# Design review of a nanobody against a hemerythrin-like domain-containing protein

Target, a hemerythrin-like domain-containing protein: MMWKEKYKIGVPLVDQQHEELFKRVSEFIQTVQKKGIWTEKLDKVKETMAFMQEYVVVHFHDEEVYQEEVEYPERESHKQDHTQFKEAVGNYVNRFKEEGYSEELVQEFSGKLVAWLIMHVAAKDQKIGEYVDAQERGEL

Starting nanobody (numbered sequentially, not by an antibody scheme): QVQLVESGGGLVQAGGSLRLSCAASGSISKYLSTGWYRQAPGKQRELVAAISRSGLTFYADSVKGRFTLSRDNAKNTVYLQMNSLKPEDTAVYYCNVYRLRSYWGQGTQVTVSS

The two are predicted to dock like this:
């Protein structure tokens, strides 16, 4: 999974964090897909997952603060999207606790994380950039 | 309107270290993002490192592990510790703060000789 310039929305705070998120998710996917004995890479998988969970929550907070600052009209709907994702992650965390860190379960979570990140960045957050651009042009 | 003044640049041999400082004329704690960019001759300005108000950091791949960004809100100062410098790090380094728009310093030259 590669970061692309077209994913930028023109908001430095969000663009910086989105690029970091893509990088960290890519590193996580590469770790999960490396050849080798699963148990030998398990500590790295757990460390990376804990980092990703923390980073995403703080990223959502920073993004939501920005949306309040610019009075983004769809900020409540966007917060609901964030909440739904956090709940999905929480469900996977519970499954990991009950079933362990199986390679299959971690790969399932990885696929969902990638799909969500692309939708979040390439579709949902693009509308924030469009709103800010329109506001600067006096169209709102 | 905040003013940003960079210092700490200069000439250094490859493998050496420099510490850049950026003094702000007002509180930096109100900005949503603070950081450093650089521009080498003939190239576009690129982000080097940044930190959000909540503490999330970003580092360009080319500097990760070698550069460390820190901030001191009480002194309204942002730092960039640059270790294991390479000739490819030669550029003008600019301090940046962002809230609803970016504010820039005038830049400080860093030159890394072979």
């Amino acid at each position: 999974m590669m970061w692309k310039e077209k994913y930028k929305i023109g908001v430095p705070l969000v663009d910086q964090q989105h690029e970091e998120l893509f990088k960290r998710v890519s590193e996580f996917i590469q770790t999960v897909q490396k050849k080798g004995i699963w148990t030998e890479k398990l500590d790295k998988v757990k460390e990376t997952m804990a980092f990703m969970q923390e980073y995403v929550v703080v990223h959502f907070h920073d993004e939501e603060v920005y949306q309040e600052e610019v009075e983004y009209p769809e900020r409540e709907s966007h917060k609901q999207d964030h909440t739904q994702f956090k709940e999905a992650v929480g469900n996977y965390v519970n499954r990991f606790k009950e079933e362990g860190y199986s390679e299959e379960l971690v790969q399932e979570f990885s696929g969902k994380l990638v799909a969500w990140l692309i939708m979040h960045v390439a579709a949902k957050d693009q509308k924030i950039g469009e709103y800010v651009d329109a506001q600067e042009r006096g169209e709102l | 309107q905040v003013q940003l003044v960079e210092s700490g640049g200069g000439l250094v041999q490859a493998g050496g270290s420099l510490r850049l400082s950026c003094a702000a004329s007002g509180s930096i704690s109100k900005y949503l993002s603070t950081g450093w960019y650089r521009q080498a001759p003939g190239k576009q300005r690129e982000l080097v490192a940044a930190i959000s108000r909540s503490g999330l950091t970003f580092y360009a791949d080319s500097v990760k592990g070698r550069f460390t960004l820190s901030r001191d809100n009480a002194k309204n100062t942002v730092y960039l510790q640059m270790n294991s410098l390479k000739p490819e790090d030669t550029a003008v380094y600019y301090c940046n703060v962002y809230r609803l728009r970016s504010y820039w310093g005038q830049g400080t030259q860093v030159t890394v000789s072979s």

Nothing was measured; all structures and effects on binding are a model's predictions.

1. The mutant with L56H and L100M was predicted to bind far more weakly than the starting design, which served as the baseline. In CDR2, L56 had rested against target Q17, Y55, V58 and H59, while L100 in CDR3 only grazed target Y66 and V70. The mutant could not be placed reliably. A polar ring may have suited the site of L56 poorly, but the replacements were not tested apart.

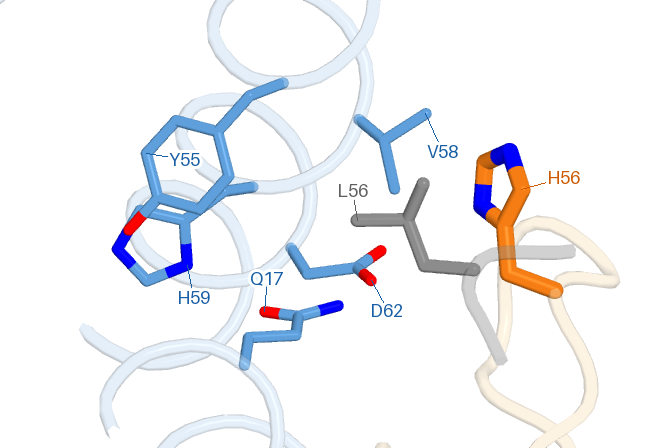
Binder L56H beside target Q17, Y55, V58 and H59, with the old side chain gray, the new one orange and target residues blue. These views use one predicted model apiece and draw its polar contacts as dashes; the description keeps to bonds found in a majority of the models.

2. With L56I and Y98F, affinity was expected to fall steeply. Isoleucine moved the branch point of the side chain lying against target Y55, V58 and H59. Phenylalanine removed the hydroxyl from the CDR3 ring that met target V11, P12 and Y66. Both replacements were chemically mild, and no dependable complex emerged to explain the loss.

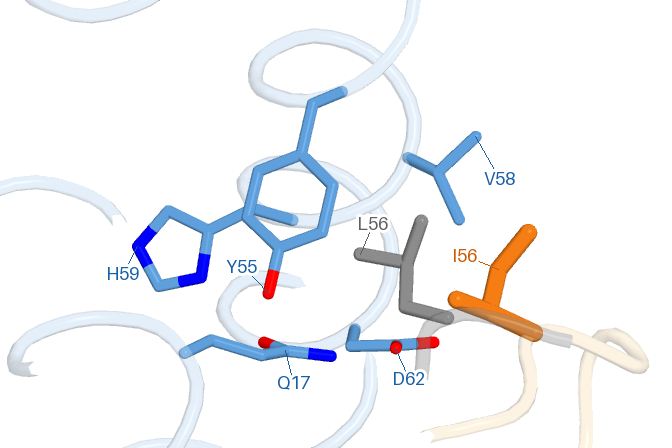
Binder L56I among target Q17, Y55, V58 and H59.

3. L32I with Y59F gave a binder predicted to be looser than the baseline. L32 in CDR1 had leaned on target L13 and Y66, and Y59 in CDR2 had made a backbone hydrogen bond to target K23. Phenylalanine could in principle keep such a bond, which cast some suspicion on the shape of isoleucine, though the mutant's position was too uncertain to tell.

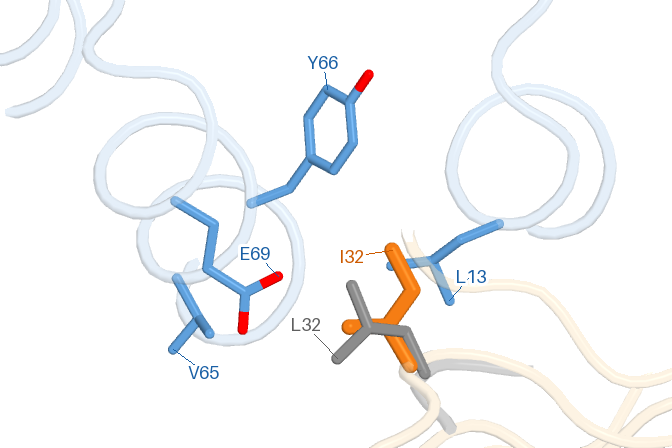
Binder L32I near target L13, V65, Y66 and E69.

4. S33Q with Y98V was a large loss for predicted binding. S33 in CDR1 had touched target L13 and hydrogen-bonded to target Q16, and Y98 had covered target V11, P12 and Y66. The model found no convincing arrangement for the mutant. Valine was plausibly too short to stand in for the ring, and glutamine may have lacked room.

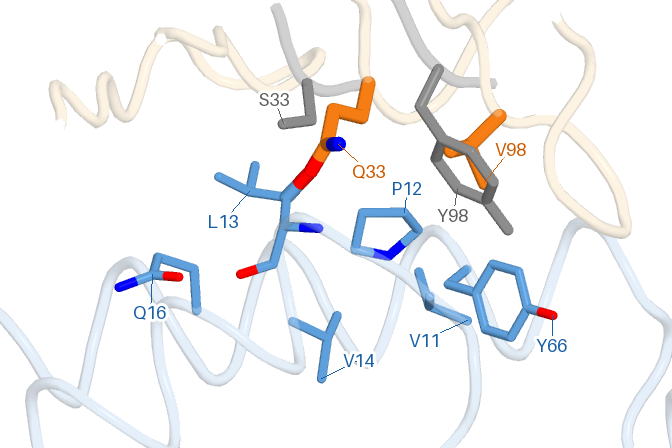
Binder S33Q and Y98V with target V11, P12, L13, Q16 and Y66.

5. For modelled binding, S33H with Y98D was very harmful. The same contacts were at stake, and again the new ones could not be established. Aspartate would have brought a charge to the largely nonpolar patch at target V11, P12 and Y66, while histidine may have crowded target L13 and Q16.

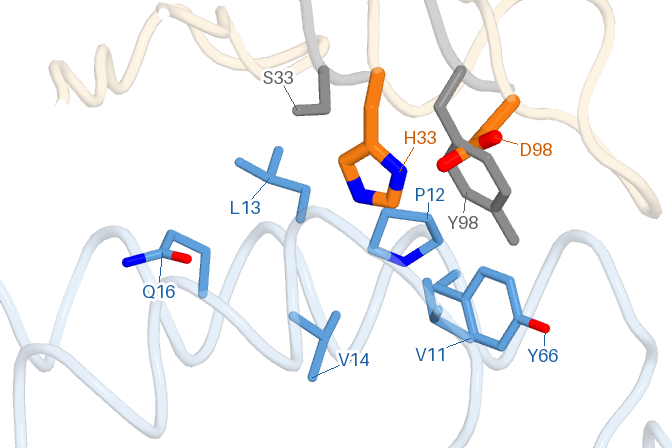
Binder S33H and Y98D alongside target V11, P12, L13, Q16 and Y66.

6. It seemed from the prediction that L32R with R99I left affinity much lower. Isoleucine could not keep the salt bridge from R99 in CDR3 to target E69, and arginine put a long, charged chain where L32 had met target L13 and Y66. Either could have been costly; there was no trustworthy structure to decide between them.

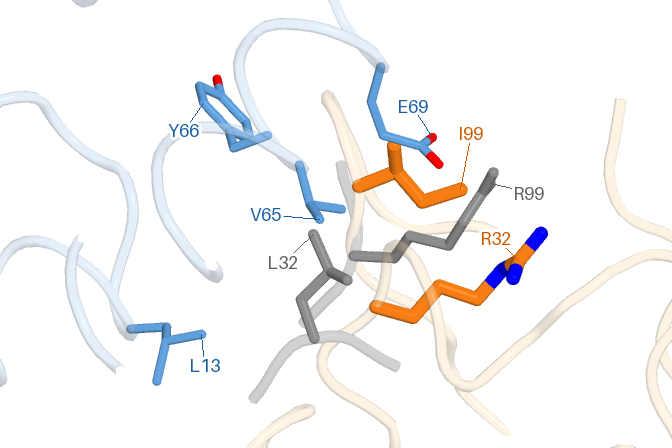
Binder L32R and R99I with target L13, V65, Y66 and E69.

7. The mutant carrying Y98F and S102D was predicted to bind about as well as the baseline. F98 kept the ring's contacts with target V11, P12 and Y66, and D102, like the serine, only brushed target P12. The hydroxyl thus looked dispensable here, which pointed to L56I as the likelier problem in mutant 2. The starting design remained the baseline.

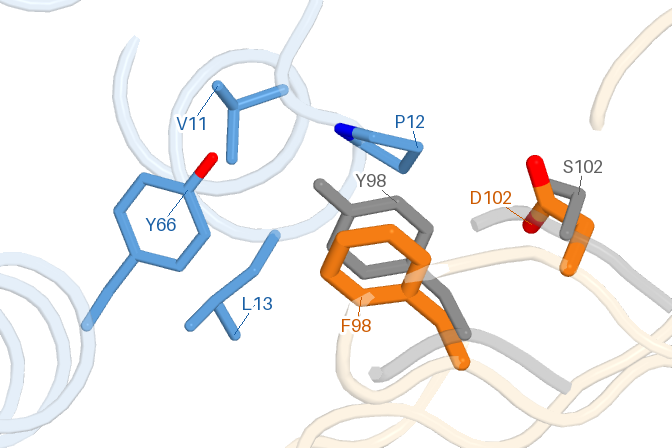
Binder Y98F and S102D near target V11, P12, L13 and Y66.

8. With L32H and L100R, affinity was expected to rise sharply. H32 kept the contacts with target L13 and Y66 and also reached V65 and E69. Where L100 had skimmed the surface, R100 formed a salt bridge with target E69 and a hydrogen bond to its backbone. Hydrogen bonds appeared elsewhere too, from binder S52 to target Q17, the S54 backbone to target D62, and Y98 to target Y66. Wider coverage and a complementary charge were both plausible causes, and the pair was carried forward as the new baseline.

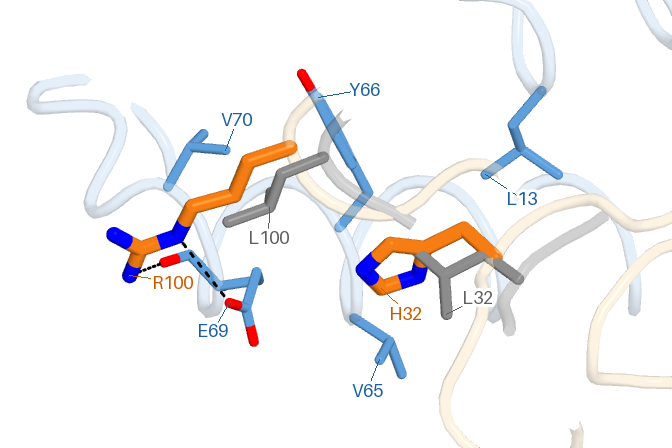
Binder L32H and L100R beside target L13, V65, Y66, E69 and V70.

9. S33E with R53K produced a binder computed to be far looser than the new baseline. S33 had engaged target L13 and Q16, whereas R53 in CDR2 had scarcely reached target D62 and V65. The mutant had no reliable bound structure. Glutamate may have been too large for the space, or the arginine may have mattered more than its contacts suggested.

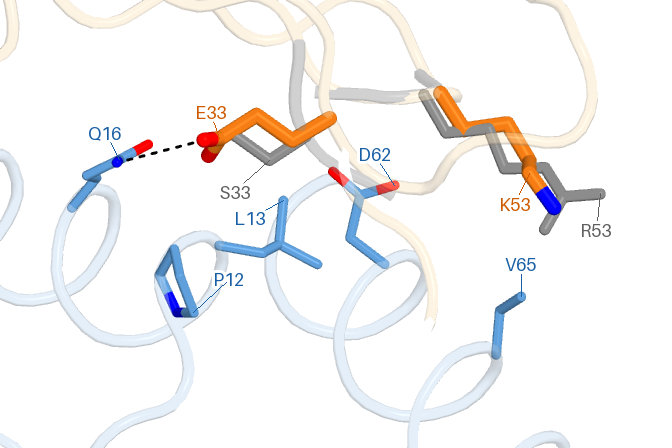
Binder S33E and R53K with target P12, L13, Q16, D62 and V65.

10. S33E with A50G was a gain for predicted binding. E33 retained the contact with target L13 and the hydrogen bond to Q16, and added packing against target P12 and Q16. In CDR2, G50 largely gave up alanine's contact with that glutamine, while binder Y98 newly reached target L13. Removing the methyl may have made room for glutamate, although the contrast with mutant 9 could also have come from keeping R53. Both replacements joined the baseline.

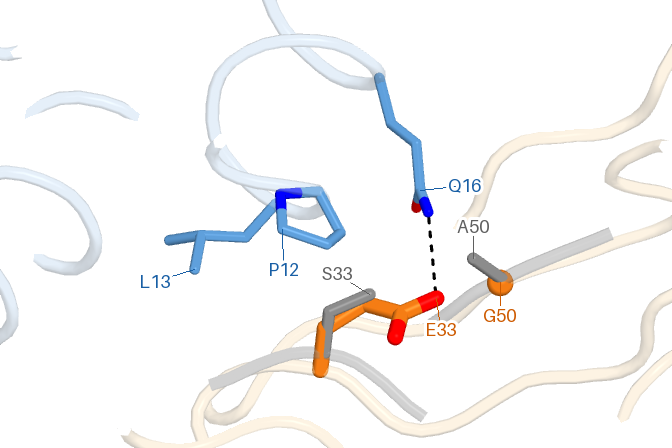
Binder S33E and A50G next to target P12, L13 and Q16.

11. For computed binding, Y98I with R100W was severely detrimental. Y98 had lain across target V11, P12, L13 and Y66 and hydrogen-bonded to the last, and R100 had paired with target E69. The mutant's placement was uncertain, but giving up both a broad ring at the nonpolar patch and a positive charge beside the acid offered a reasonable explanation.

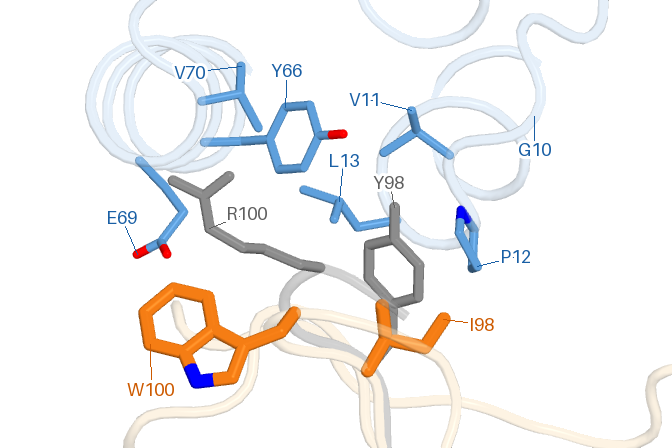
Binder Y98I and R100W, overlaid on the baseline pose, with target V11, P12, L13, Y66 and E69.

12. G50T with R99F appeared to leave predicted affinity far lower. T50 packed against target Q16 and hydrogen-bonded to it, but binder E33 lost its packing with target L13 and Q16, and H32 lost target L13. F99 still touched target E69, without the salt bridge, and binder R53 gained contact with target V65. Threonine may have competed with E33 for space, and the missing charge could also have contributed.

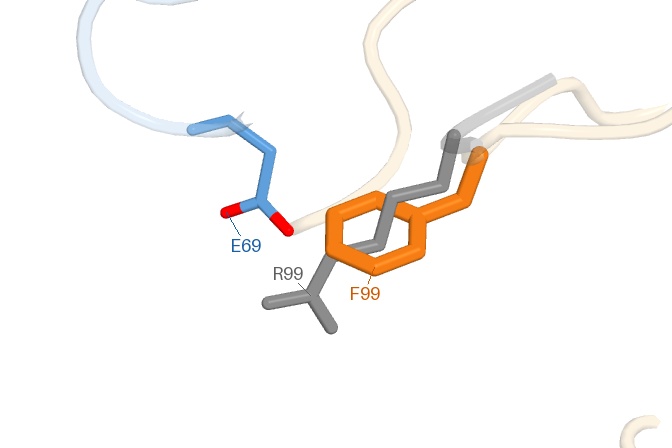
Binder R99F beside target E69.

13. Set against the baseline, the mutant with G50M and S54T was predicted to bind much more weakly. G50 had hardly touched target Q16, and S54 in CDR2 had hydrogen-bonded to target D62 through both backbone and side chain. No credible complex was obtained. Methionine may have overfilled the space near target Q16, or threonine's methyl may have disturbed the bonds to target D62.

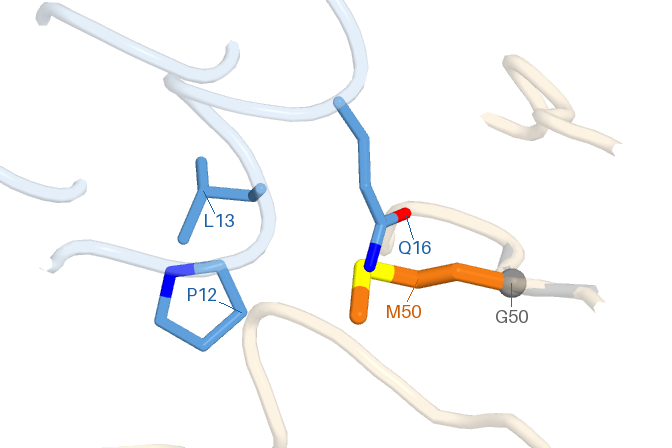
Binder G50M, overlaid on the baseline pose, near target P12, L13 and Q16.

14. With H32L and R100L, affinity was expected to drop a long way. This undid the replacements of mutant 8. L32 held only target Y66, and L100 made just glancing contact with target E69, V70 and E136. Binder E33 also lost packing with target P12 and Q16, and S52 lost its hydrogen bond to target Q17. H32 and R100 together therefore seemed to help seat the rest of the interface.

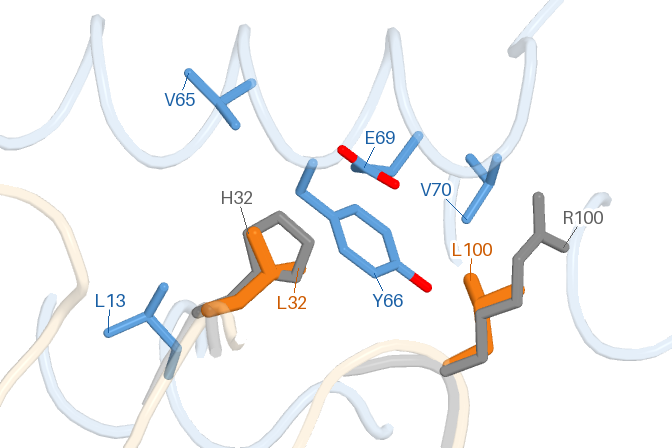
Binder H32L and R100L with target L13, V65, Y66, E69 and V70.

15. S52H with S54E yielded a binder modelled as far looser than the baseline. Both CDR2 serines had hydrogen-bonded to target D62, and S52 also to target Q17. The new contacts could not be determined. Glutamate would probably have been repelled by the aspartate, and histidine may have been too bulky to take over from a small hydroxyl.

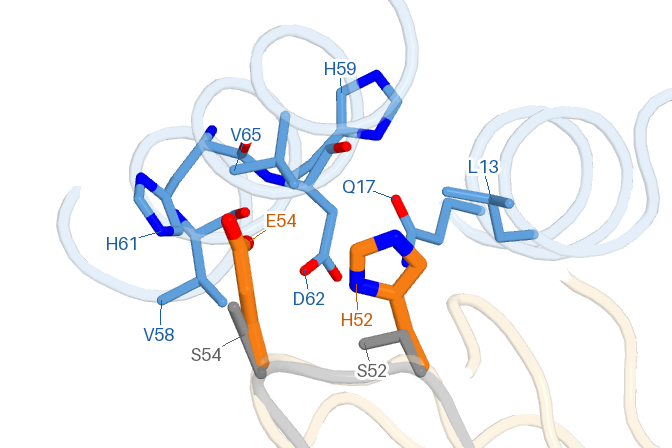
Binder S52H and S54E, overlaid on the baseline pose, among target Q17, H59, H61 and D62.

16. F58E with R100H was a heavy loss for predicted binding. F58 in CDR2 had lain against target Q16 and E19, so glutamate would have traded a packing surface for a charge near another acid. Histidine, shorter than arginine and mostly neutral, was probably a poorer partner for target E69. Without a reliable pose, neither explanation could be singled out.

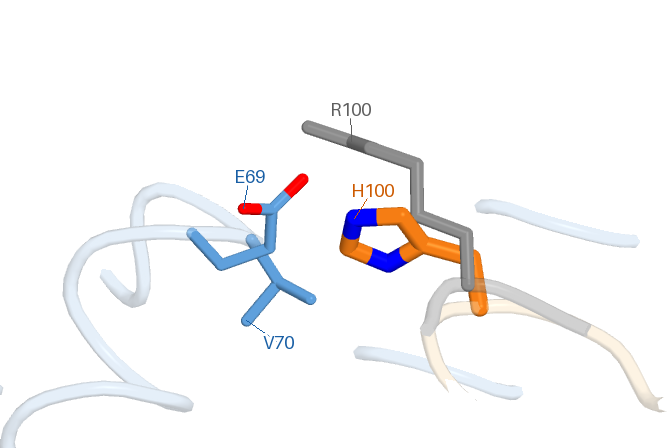
Binder R100H, overlaid on the baseline pose, beside target E69 and V70.

17. For modelled binding, T57R with R100K made little difference. T57 in CDR2 had only grazed target Y55, and R57 found no lasting partner. K100 stayed against target E69, though without arginine's salt bridge or hydrogen bond. A long, positive side chain there may have mattered more than those exact bonds. Neither replacement was kept.

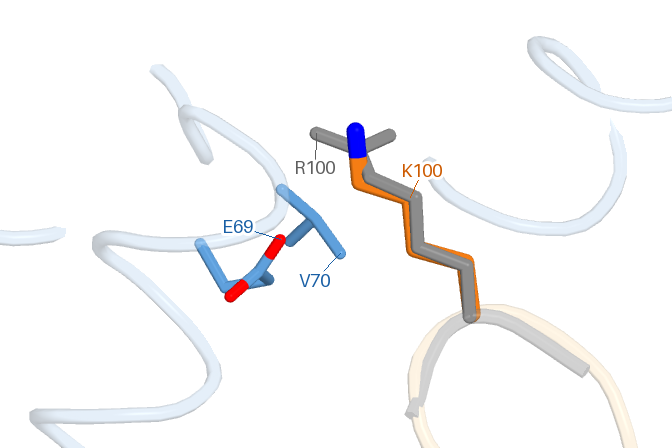
Binder R100K near target E69 and V70.

18. It seemed that Y59K with R100E left computed affinity much lower. Y59 made only slight contact with target K23 in this baseline, and K59 made no steady contact. E100 lost target E69 and merely brushed E136. Binder H32 also lost target L13, and E33 its packing with target P12 and Q16. Repulsion from target E69 was a likely cause, though placing lysine near target K23 may have added to it.

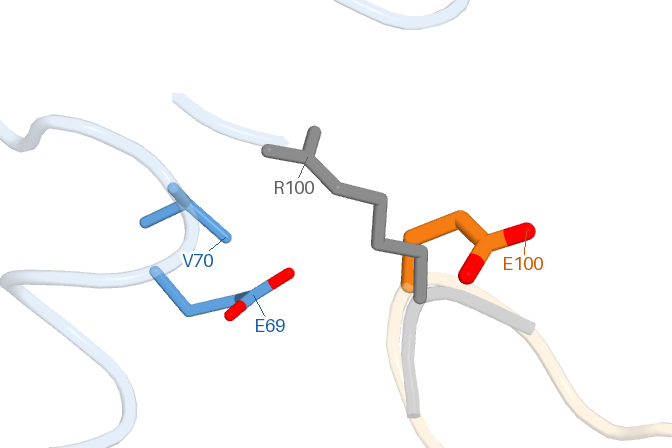
Binder R100E with target E69 and V70.

The best design was mutant 10, which carried L32H, S33E, A50G and L100R and was predicted to bind far better than the start.

Final sequence: QVQLVESGGGLVQAGGSLRLSCAASGSISKYHETGWYRQAPGKQRELVAGISRSGLTFYADSVKGRFTLSRDNAKNTVYLQMNSLKPEDTAVYYCNVYRRRSYWGQGTQVTVSS

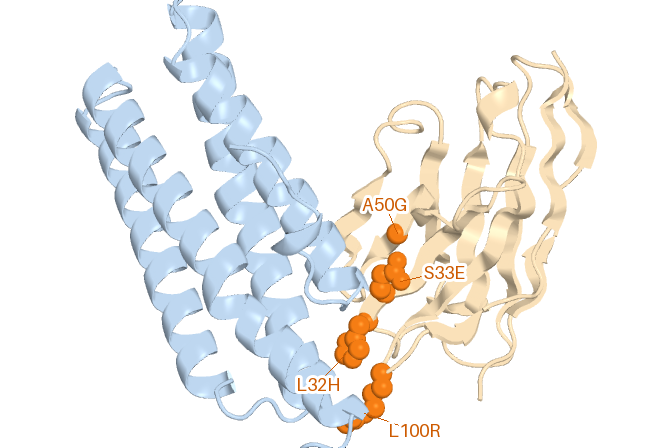
The whole final complex, with the target pale blue, the binder pale orange and side chains that differ from the start as orange spheres.

The predictions favored a binder that covered the target's nonpolar patch and complemented its acids. They supported an aromatic ring at binder position 98, tyrosine or probably phenylalanine, over target V11, P12, L13 and Y66. Near target E69, they favored R99 and a long, positive side chain at 100, alongside H32 spanning target L13, V65, Y66 and E69. At target Q16, binder E33 was favored in combination with glycine at 50.

In CDR2, the predictions favored keeping the small hydroxyls of S52 and S54 for target D62, leucine at 56 against target Q17, Y55, V58 and H59, and the ring of F58 over target Q16 and E19. Framework L47, D61 and K64 met target Q16, K23 and E20 respectively, but were never varied.

Because replacements came in pairs, the cautions for single positions remained inferences. The predictions argued against acids facing target E19, D62 or E69, extra bulk at binder positions 50, 52 and 54, reshaping L56, removing the ring at 98, and giving up the positive charge at 99 or 100.